The surface of Holin that this nanobody covered was mostly helical: two neighbouring helical stretches and part of the loop between them, with small and aliphatic residues set among charged and polar ones. All structures and binding effects here came from computation, and none was measured.

Target sequence: MNWIQWLEFINNITAPFGFLLTIFTFLLARATRKKLEKTEEITLFNAERAQYLSKLDGIKTVIDESENRKDIIPEKIITNTLKLISELENNYPCLFKHDKITAVALKDIKALKDKTKIPLVEFLDPFNRLYSMFTNRKEIK

Starting nanobody: EVQLVESGGGVVQPGGSLRLSCVASRIDISNYWMAWYRQTPGNQRDWLATIFYDGDTFYADSVKGRFTVSRDNAKNTVYLQMNSLRPEDTALYYCRDGRGDYWGQGTLVTVSS

This is the structural model for those sequences.
């Protein structure tokens, strides 16, 4: 076995490890970039949390202040709440990952969009669960 | 300390118009809801209108179509445009900041002929 054949033998053995290392490095870099994007999203949400909480609090106050304590929620309140939910889901998908309480609250409010004459109780329960998410002092991590 | 200062009140004849202003100091109202209330002697405060950070508004039935709430975040100011004023609109008008539950001192509106 001459010196050139020995080099070819080593190259044939080591080339698959170089290829696998390159793939592993690419996957690790991709995973790191994905994690950085999630962290940026969470950071941006926490910076804007105050305005979302203010809208939820304001909607709650409008319901409480209405001259006629109605058993039926006005459609404008439903529409404004759904608009906020759409904004949150579009801008912060990670915020609504596997938190079961939040996911159920959003689903319950969305189910109201096709109904007419929505009872106050059917709206307030999922709304209050969503509101409690924003009043929890522990941030999403 | 936080202050809300209402202005623009006065005496006006029925059917007239006034524009009230509420200037906030030492707080930034841009991200928060603001509201207008009024109070007559011996009665509790009545909610009139609310405006949100994104410009959405809600009105009490008694003023819907006559009053318009607006905001100018650059001037840190909320406005209440009151049209088609009636004698029953005579009251002390307050603005409210929902963040810290702060209230102004009020501006008097008198509607009489």
């Amino acid at each position: 076995m001459n010196w050139i054949q020995w080099l070819e033998f080593i190259n044939n053995i080591t080339a698959p490890f170089g290829f696998l290392l390159t793939i592993f490095t690419f996957l690790l870099a991709r995973a790191t970039r994905k994690k950085l994007e999630k962290t940026e999203e969470i950071t941006l949400f926490n910076a804007e949390r105050a305005q979302y909480l203010s809208k939820l609090d304001g909607i709650k106050t409008v319901i409480d202040e209405s001259e006629n304590r109605k058993d039926i929620i006005p459609e404008k309140i439903i529409t404004n709440t759904l608009k906020l939910i759409s904004e949150l889901e579009n801008n912060y998908p990670c915020l609504f990952k596997h938190d079961k309480i939040t996911a159920v609250a959003l689903k319950d409010i969305k189910a109201l969009k096709d109904k007419t004459k929505i009872p106050l109780v059917e709206f307030l329960d999922p709304f209050n669960r969503l509101y409690s998410m924003f009043t929890n002092r522990k941030e999403i991590k | 300390e936080v202050q809300l200062v209402e202005s623009g009140g006065g005496v006006v004849q029925p059917g007239g118009s006034l524009r009230l202003s509420c200037v906030a100091s030492r707080i930034d109202i841009s991200n928060y809801w603001m509201a207008w209330y009024r109070q007559t002697p011996g009665n509790q405060r009545d909610w009139l209108a609310t405006i949100f950070y994104d410009g959405d508004t809600f009105y009490a039935d008694s003023v819907k179509g006559r009053f318009t709430v607006s905001r100018d975040n650059a001037k840190n100011t909320v406005y209440l445009q009151m049209n088609s004023l009636r004698p029953e609109d005579t009251a002390l008008y307050y603005c409210r900041d929902g963040r810290g539950d702060y209230w102004g001192q009020g501006t008097l509106v008198t509607v009489s002929s």

Numbering runs sequentially along each chain, with no antibody scheme. The starting nanobody, the first running best, made most of its contacts through CDR2, with others from CDR1, CDR3 and the framework.

## Design 1: p.Phe58Ala

Carrying p.Phe58Ala, the binder was predicted to bind the target far less readily. Its CDR2 residue Phe58 had rested against target Val62, Lys76, Ile77 and Asn80, spanning both helical stretches. The variant had no reliable pose, probably because a methyl group was too short to cover that patch.

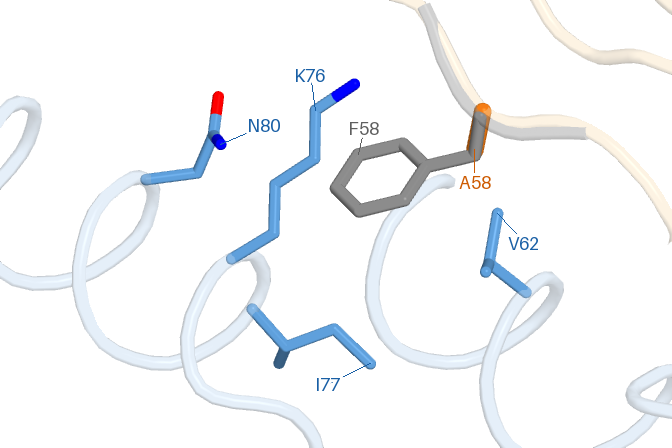
Binder p.Phe58Ala overlaid on the earlier pose, with the old side chain gray, the new one orange, and target Val62, Lys76, Ile77 and Asn80 blue. Throughout, dashed lines are the polar contacts of just the one model drawn; the text follows the consensus of the predictions, so the two can differ.

## Design 2: p.Phe58Gly

Given p.Phe58Gly, the binder was expected to bind far worse, and it could not be placed with confidence. Glycine offered no side chain to target Val62 and Ile77, and may also have loosened the backbone.

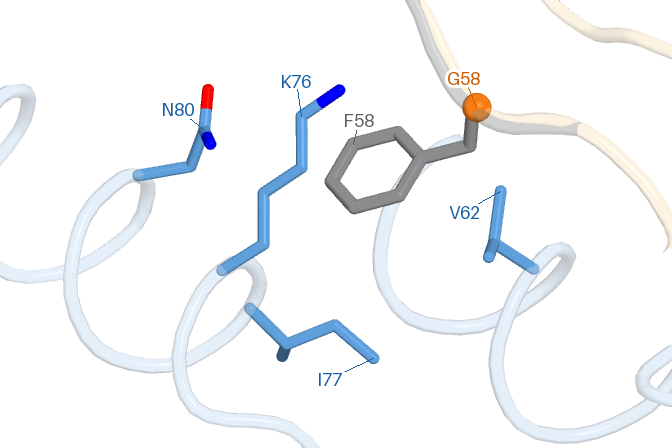
Binder p.Phe58Gly overlaid on the earlier pose, beside target Val62, Lys76, Ile77 and Asn80.

## Design 3: p.Gly98Leu

Against the running best, p.Gly98Leu was predicted to make a much poorer binder. Gly98 in CDR3 had only grazed target Asp57, which says little about why no dependable pose emerged. Leucine may have lacked room, or the loop may have needed glycine's flexibility.

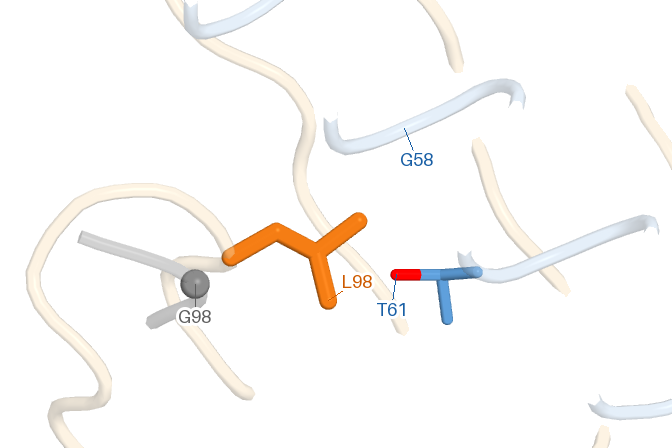
Binder p.Gly98Leu near target Gly58 and Thr61.

## Design 4: p.Phe52Ile

In the p.Phe52Ile variant, modelled binding was far weaker than in the running best. Phe52 in CDR2 had lain over target Lys55, Gly58 and Ile59. A helical glycine leaves a shallow hollow that can suit a flat ring, and branched isoleucine, which gave no convincing pose, presumably fitted it poorly.

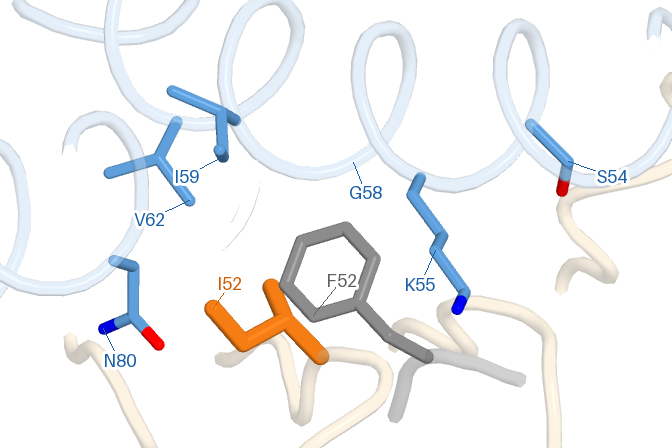
Binder p.Phe52Ile among target Ser54, Lys55, Gly58, Ile59, Val62 and Asn80.

## Design 5: p.Phe52Met/p.Gly98Asn

With p.Phe52Met/p.Gly98Asn, the binder was predicted to engage the target far less readily, and its placement was uncertain. Flexible methionine replaced the ring over target Gly58, while asparagine added bulk near target Asp57. Either could have been responsible.

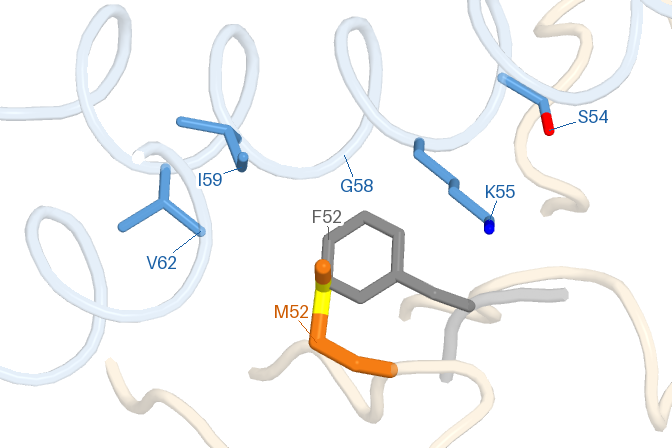
Binder p.Phe52Met beside target Ser54, Lys55, Gly58, Ile59 and Val62.

## Design 6: p.Asn31Pro/p.Tyr32Phe

Once given p.Asn31Pro/p.Tyr32Phe, the binder was expected to bind better. In CDR1, Asn31 had touched target Gln51, and Pro31 reached Ala50 as well. Binder Phe32, like the tyrosine before it, only brushed target Ala50 and Ser54. Proline may have steadied the loop, but neither substitution was tested alone. Both were carried forward as the running best.

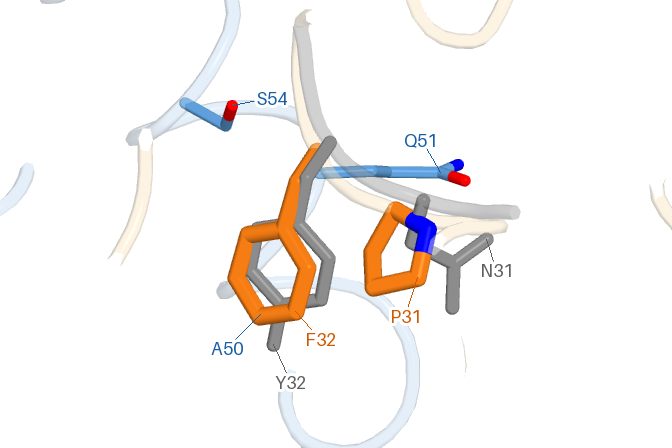
Binder p.Asn31Pro/p.Tyr32Phe next to target Ala50, Gln51 and Ser54.

## Design 7: p.Pro31Leu/p.Phe52Gln

Compared with the new running best, p.Pro31Leu/p.Phe52Gln left a far poorer predicted binder, with no trustworthy pose. It gave up the proline against target Ala50 and Gln51 and put a polar amide over target Gly58 and Ile59. Losing the ring was a plausible cause, given design 4, though leucine may have contributed.

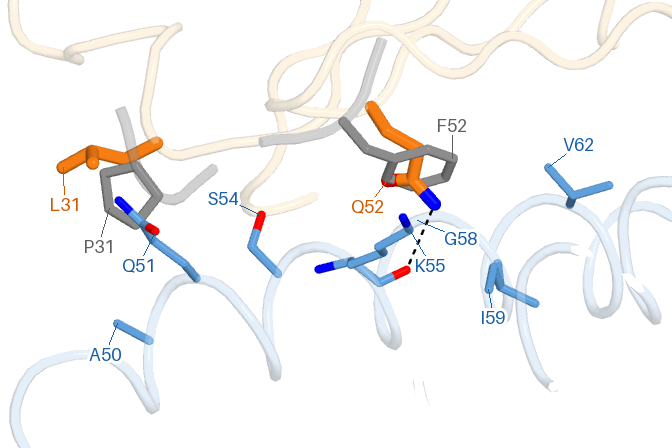
Binder p.Pro31Leu/p.Phe52Gln with target Ala50, Gln51, Lys55, Gly58 and Ile59.

## Design 8: p.Asp56His

For p.Asp56His, computed binding was much weaker than for the running best. Asp56 in CDR2 had formed salt bridges with target Lys55 and Lys83 and packed against Asn80 and Lys83. Histidine is larger and mostly neutral, so losing the negative charge between two lysines likely explained the lack of a reliable pose.

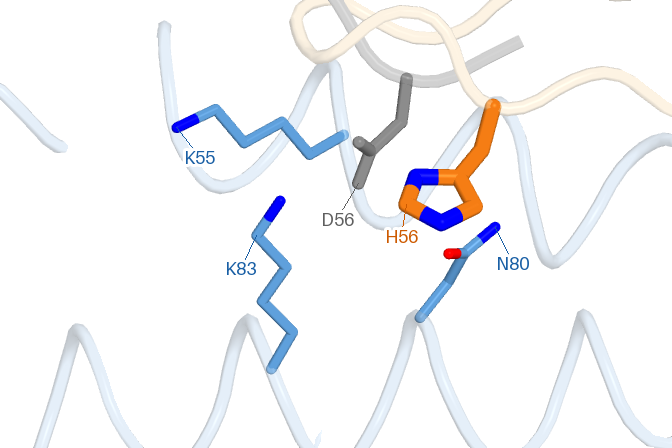
Binder p.Asp56His near target Lys55, Asn80 and Lys83.

## Design 9: p.Asp56His/p.Gly98Asn

Bearing p.Asp56His/p.Gly98Asn, the binder was predicted to bind far less readily and again could not be placed securely. The carboxylate that paired with target Lys55 and Lys83 was gone, and asparagine in CDR3 did not compensate. Since histidine alone had been so costly, this revealed little about asparagine.

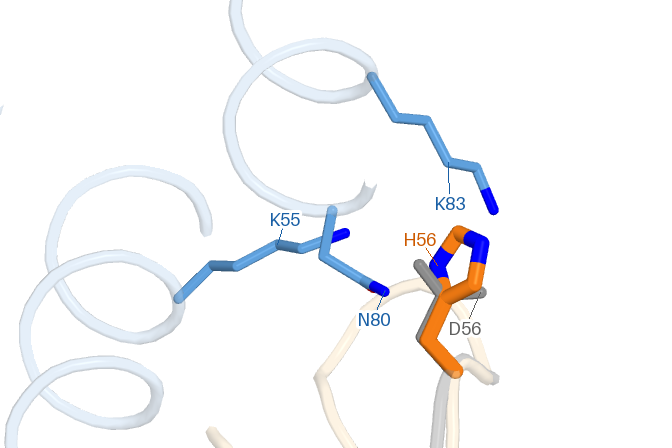
Binder p.Asp56His overlaid on the earlier pose, with target Lys55, Asn80 and Lys83.

## Design 10: p.Phe52Trp

If it carried p.Phe52Trp, the binder was expected to bind far worse. Tryptophan kept an aromatic side chain at the position facing target Lys55, Gly58 and Ile59, yet yielded no credible pose. The site seemed to require phenylalanine's size as well as its flatness.

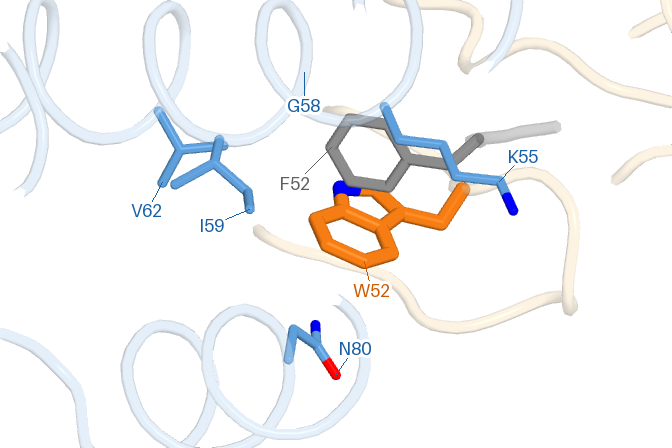
Binder p.Phe52Trp among target Lys55, Gly58, Ile59, Val62 and Asn80.

## Design 11: p.Tyr53Ser

Relative to the running best, p.Tyr53Ser was predicted to give a much poorer binder. Tyr53 in CDR2 had packed against target Gln51, Tyr52 and Lys55 and hydrogen-bonded to Glu87, whereas serine hardly reached Lys55. Its hydroxyl was probably too close to the backbone to stand in for tyrosine's.

Binder Asp56 also lost its salt bridge to target Lys55 and traded packing on Asn80 for a hydrogen bond. In CDR1, Pro31 left target Ala50, and new packing by Phe32 on target Ser54 and Trp33 on target Asp57 evidently did not make up the loss.

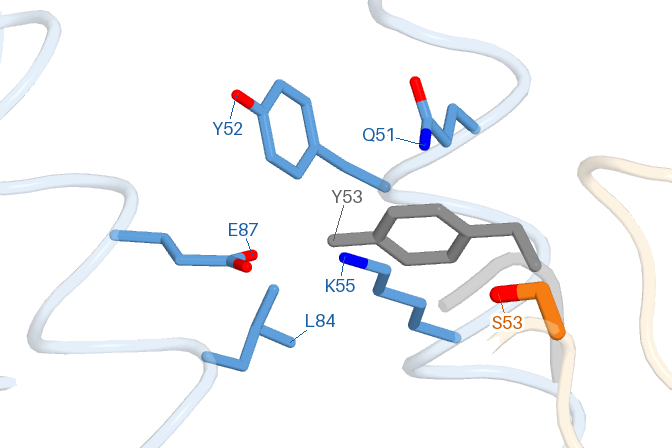
Binder p.Tyr53Ser facing target Gln51, Tyr52, Lys55, Leu84 and Glu87.

## Design 12: p.Pro31Asn/p.Trp33Phe

In the p.Pro31Asn/p.Trp33Phe variant, modelled binding was far weaker, with no dependable pose. Binder Trp33 had covered target Ser54, Gly58 and Thr61, hydrogen-bonding to Asp57 and making a backbone hydrogen bond with Ser54. Phenylalanine is smaller and lacks the indole NH. That made it the likelier cause, as the starting binder had tolerated Asn31, but the two were not separated.

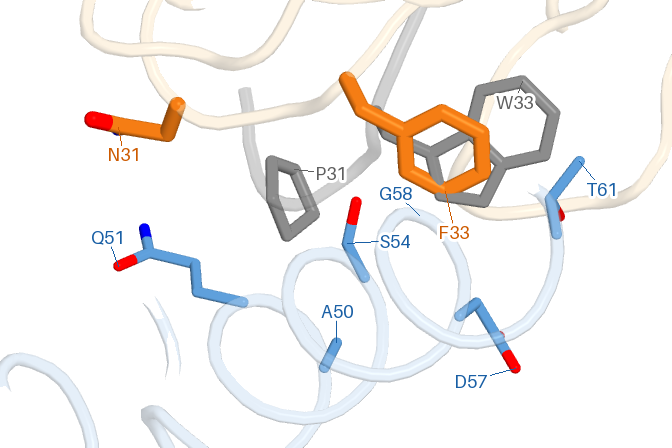
Binder p.Pro31Asn/p.Trp33Phe beside target Ala50, Gln51, Ser54, Asp57, Gly58 and Thr61.

## Design 13: p.Phe58Trp

With p.Phe58Trp in place, the binder was predicted to bind far less readily. Tryptophan kept phenylalanine's contacts with target Lys76 and Ile77 but lost Val62 and Asn80, and binder Asp56 stopped packing on Asn80 too. The larger ring apparently could not settle between the helices.

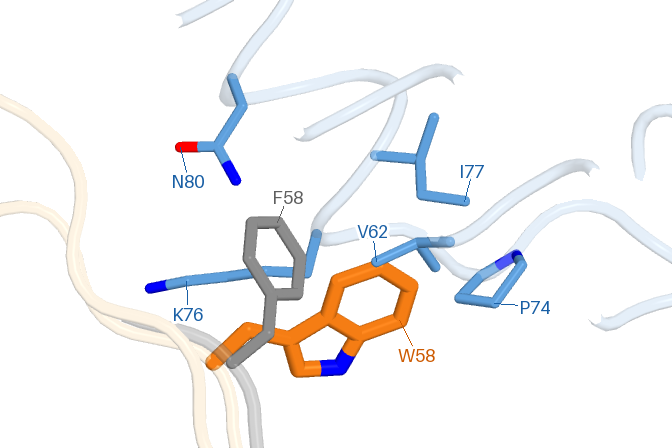
Binder p.Phe58Trp near target Val62, Pro74, Lys76, Ile77 and Asn80.

## Design 14: p.Thr50Ile

Given p.Thr50Ile, the binder was expected to bind better. Thr50 in CDR2 had touched only target Val62, while isoleucine reached Gly58 too. Replacing a hydroxyl with a longer hydrocarbon branch probably filled this nonpolar spot more fully. Although binder Pro31 lost contact with target Ala50, this became the running best.

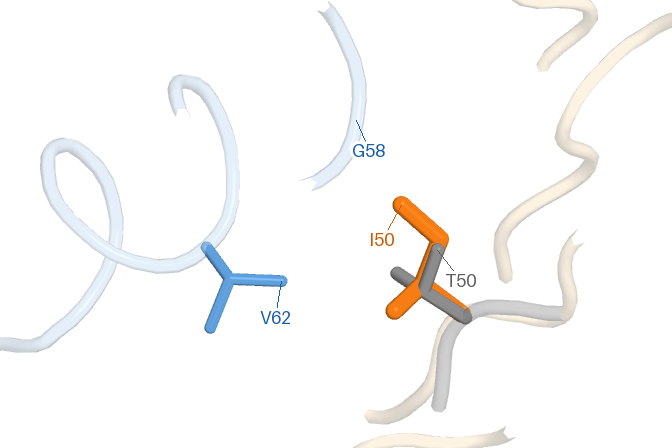
Binder p.Thr50Ile against target Gly58 and Val62.

## Design 15: p.Phe58Leu

Against that running best, p.Phe58Leu was predicted to make a better binder, and it was kept. Leucine held on to target Val62, Lys76 and Ile77, giving up only Asn80. Elsewhere, binder Tyr53 gained packing on target Leu84, while binder Trp47 left target Glu65 and binder Asp54 lost a salt bridge to target Lys83.

These contacts alone did not explain the gain. Leucine may have been long enough to span the patch, unlike alanine or glycine, and easier to seat than an aromatic ring, though it was the only replacement tried alongside Ile50.

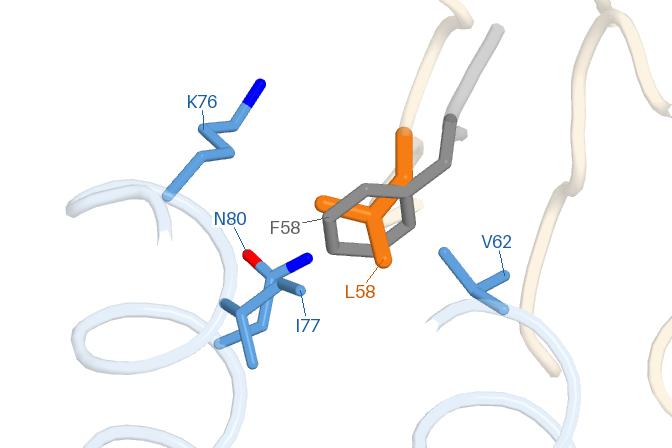
Binder p.Phe58Leu beside target Val62, Lys76, Ile77 and Asn80.

## What the predictions favored

The overall best design carried p.Asn31Pro/p.Tyr32Phe/p.Thr50Ile/p.Phe58Leu. It was predicted to bind far better than the start, with a confidently modelled interface.

Final nanobody: EVQLVESGGGVVQPGGSLRLSCVASRIDISPFWMAWYRQTPGNQRDWLAIIFYDGDTLYADSVKGRFTVSRDNAKNTVYLQMNSLRPEDTALYYCRDGRGDYWGQGTLVTVSS

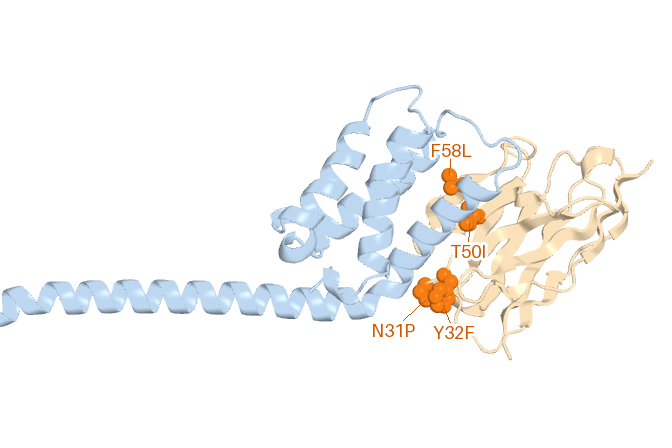
The final complex, with the target pale blue, the binder pale orange, and side chains that differ from the start as orange spheres.

The predictions favored closely fitted nonpolar side chains around target Gly58, Val62 and Ile77: on the binder, phenylalanine at 52, isoleucine at 50 and a medium-sized hydrophobe at 58, best of all leucine. Around these, they favored binder Tyr53 reaching target Glu87 and binder Asp56 between target Lys55 and Lys83. Support for binder Pro31, Phe32 and Trp33 came only from paired substitutions.

The final model also paired binder Asp54, Asp61 and Arg96 with target Lys55, Lys70 and Glu65, respectively. It left like charges close together, binder Asp46 by target Glu67 and binder Asp54 by target Glu87, but none of these binder positions was varied.

On the binder, the predictions argued against tiny side chains or tryptophan at 58, any of the tested replacements for Phe52, shortening Tyr53 to serine, giving up the charge at 56, and putting leucine in place of Gly98.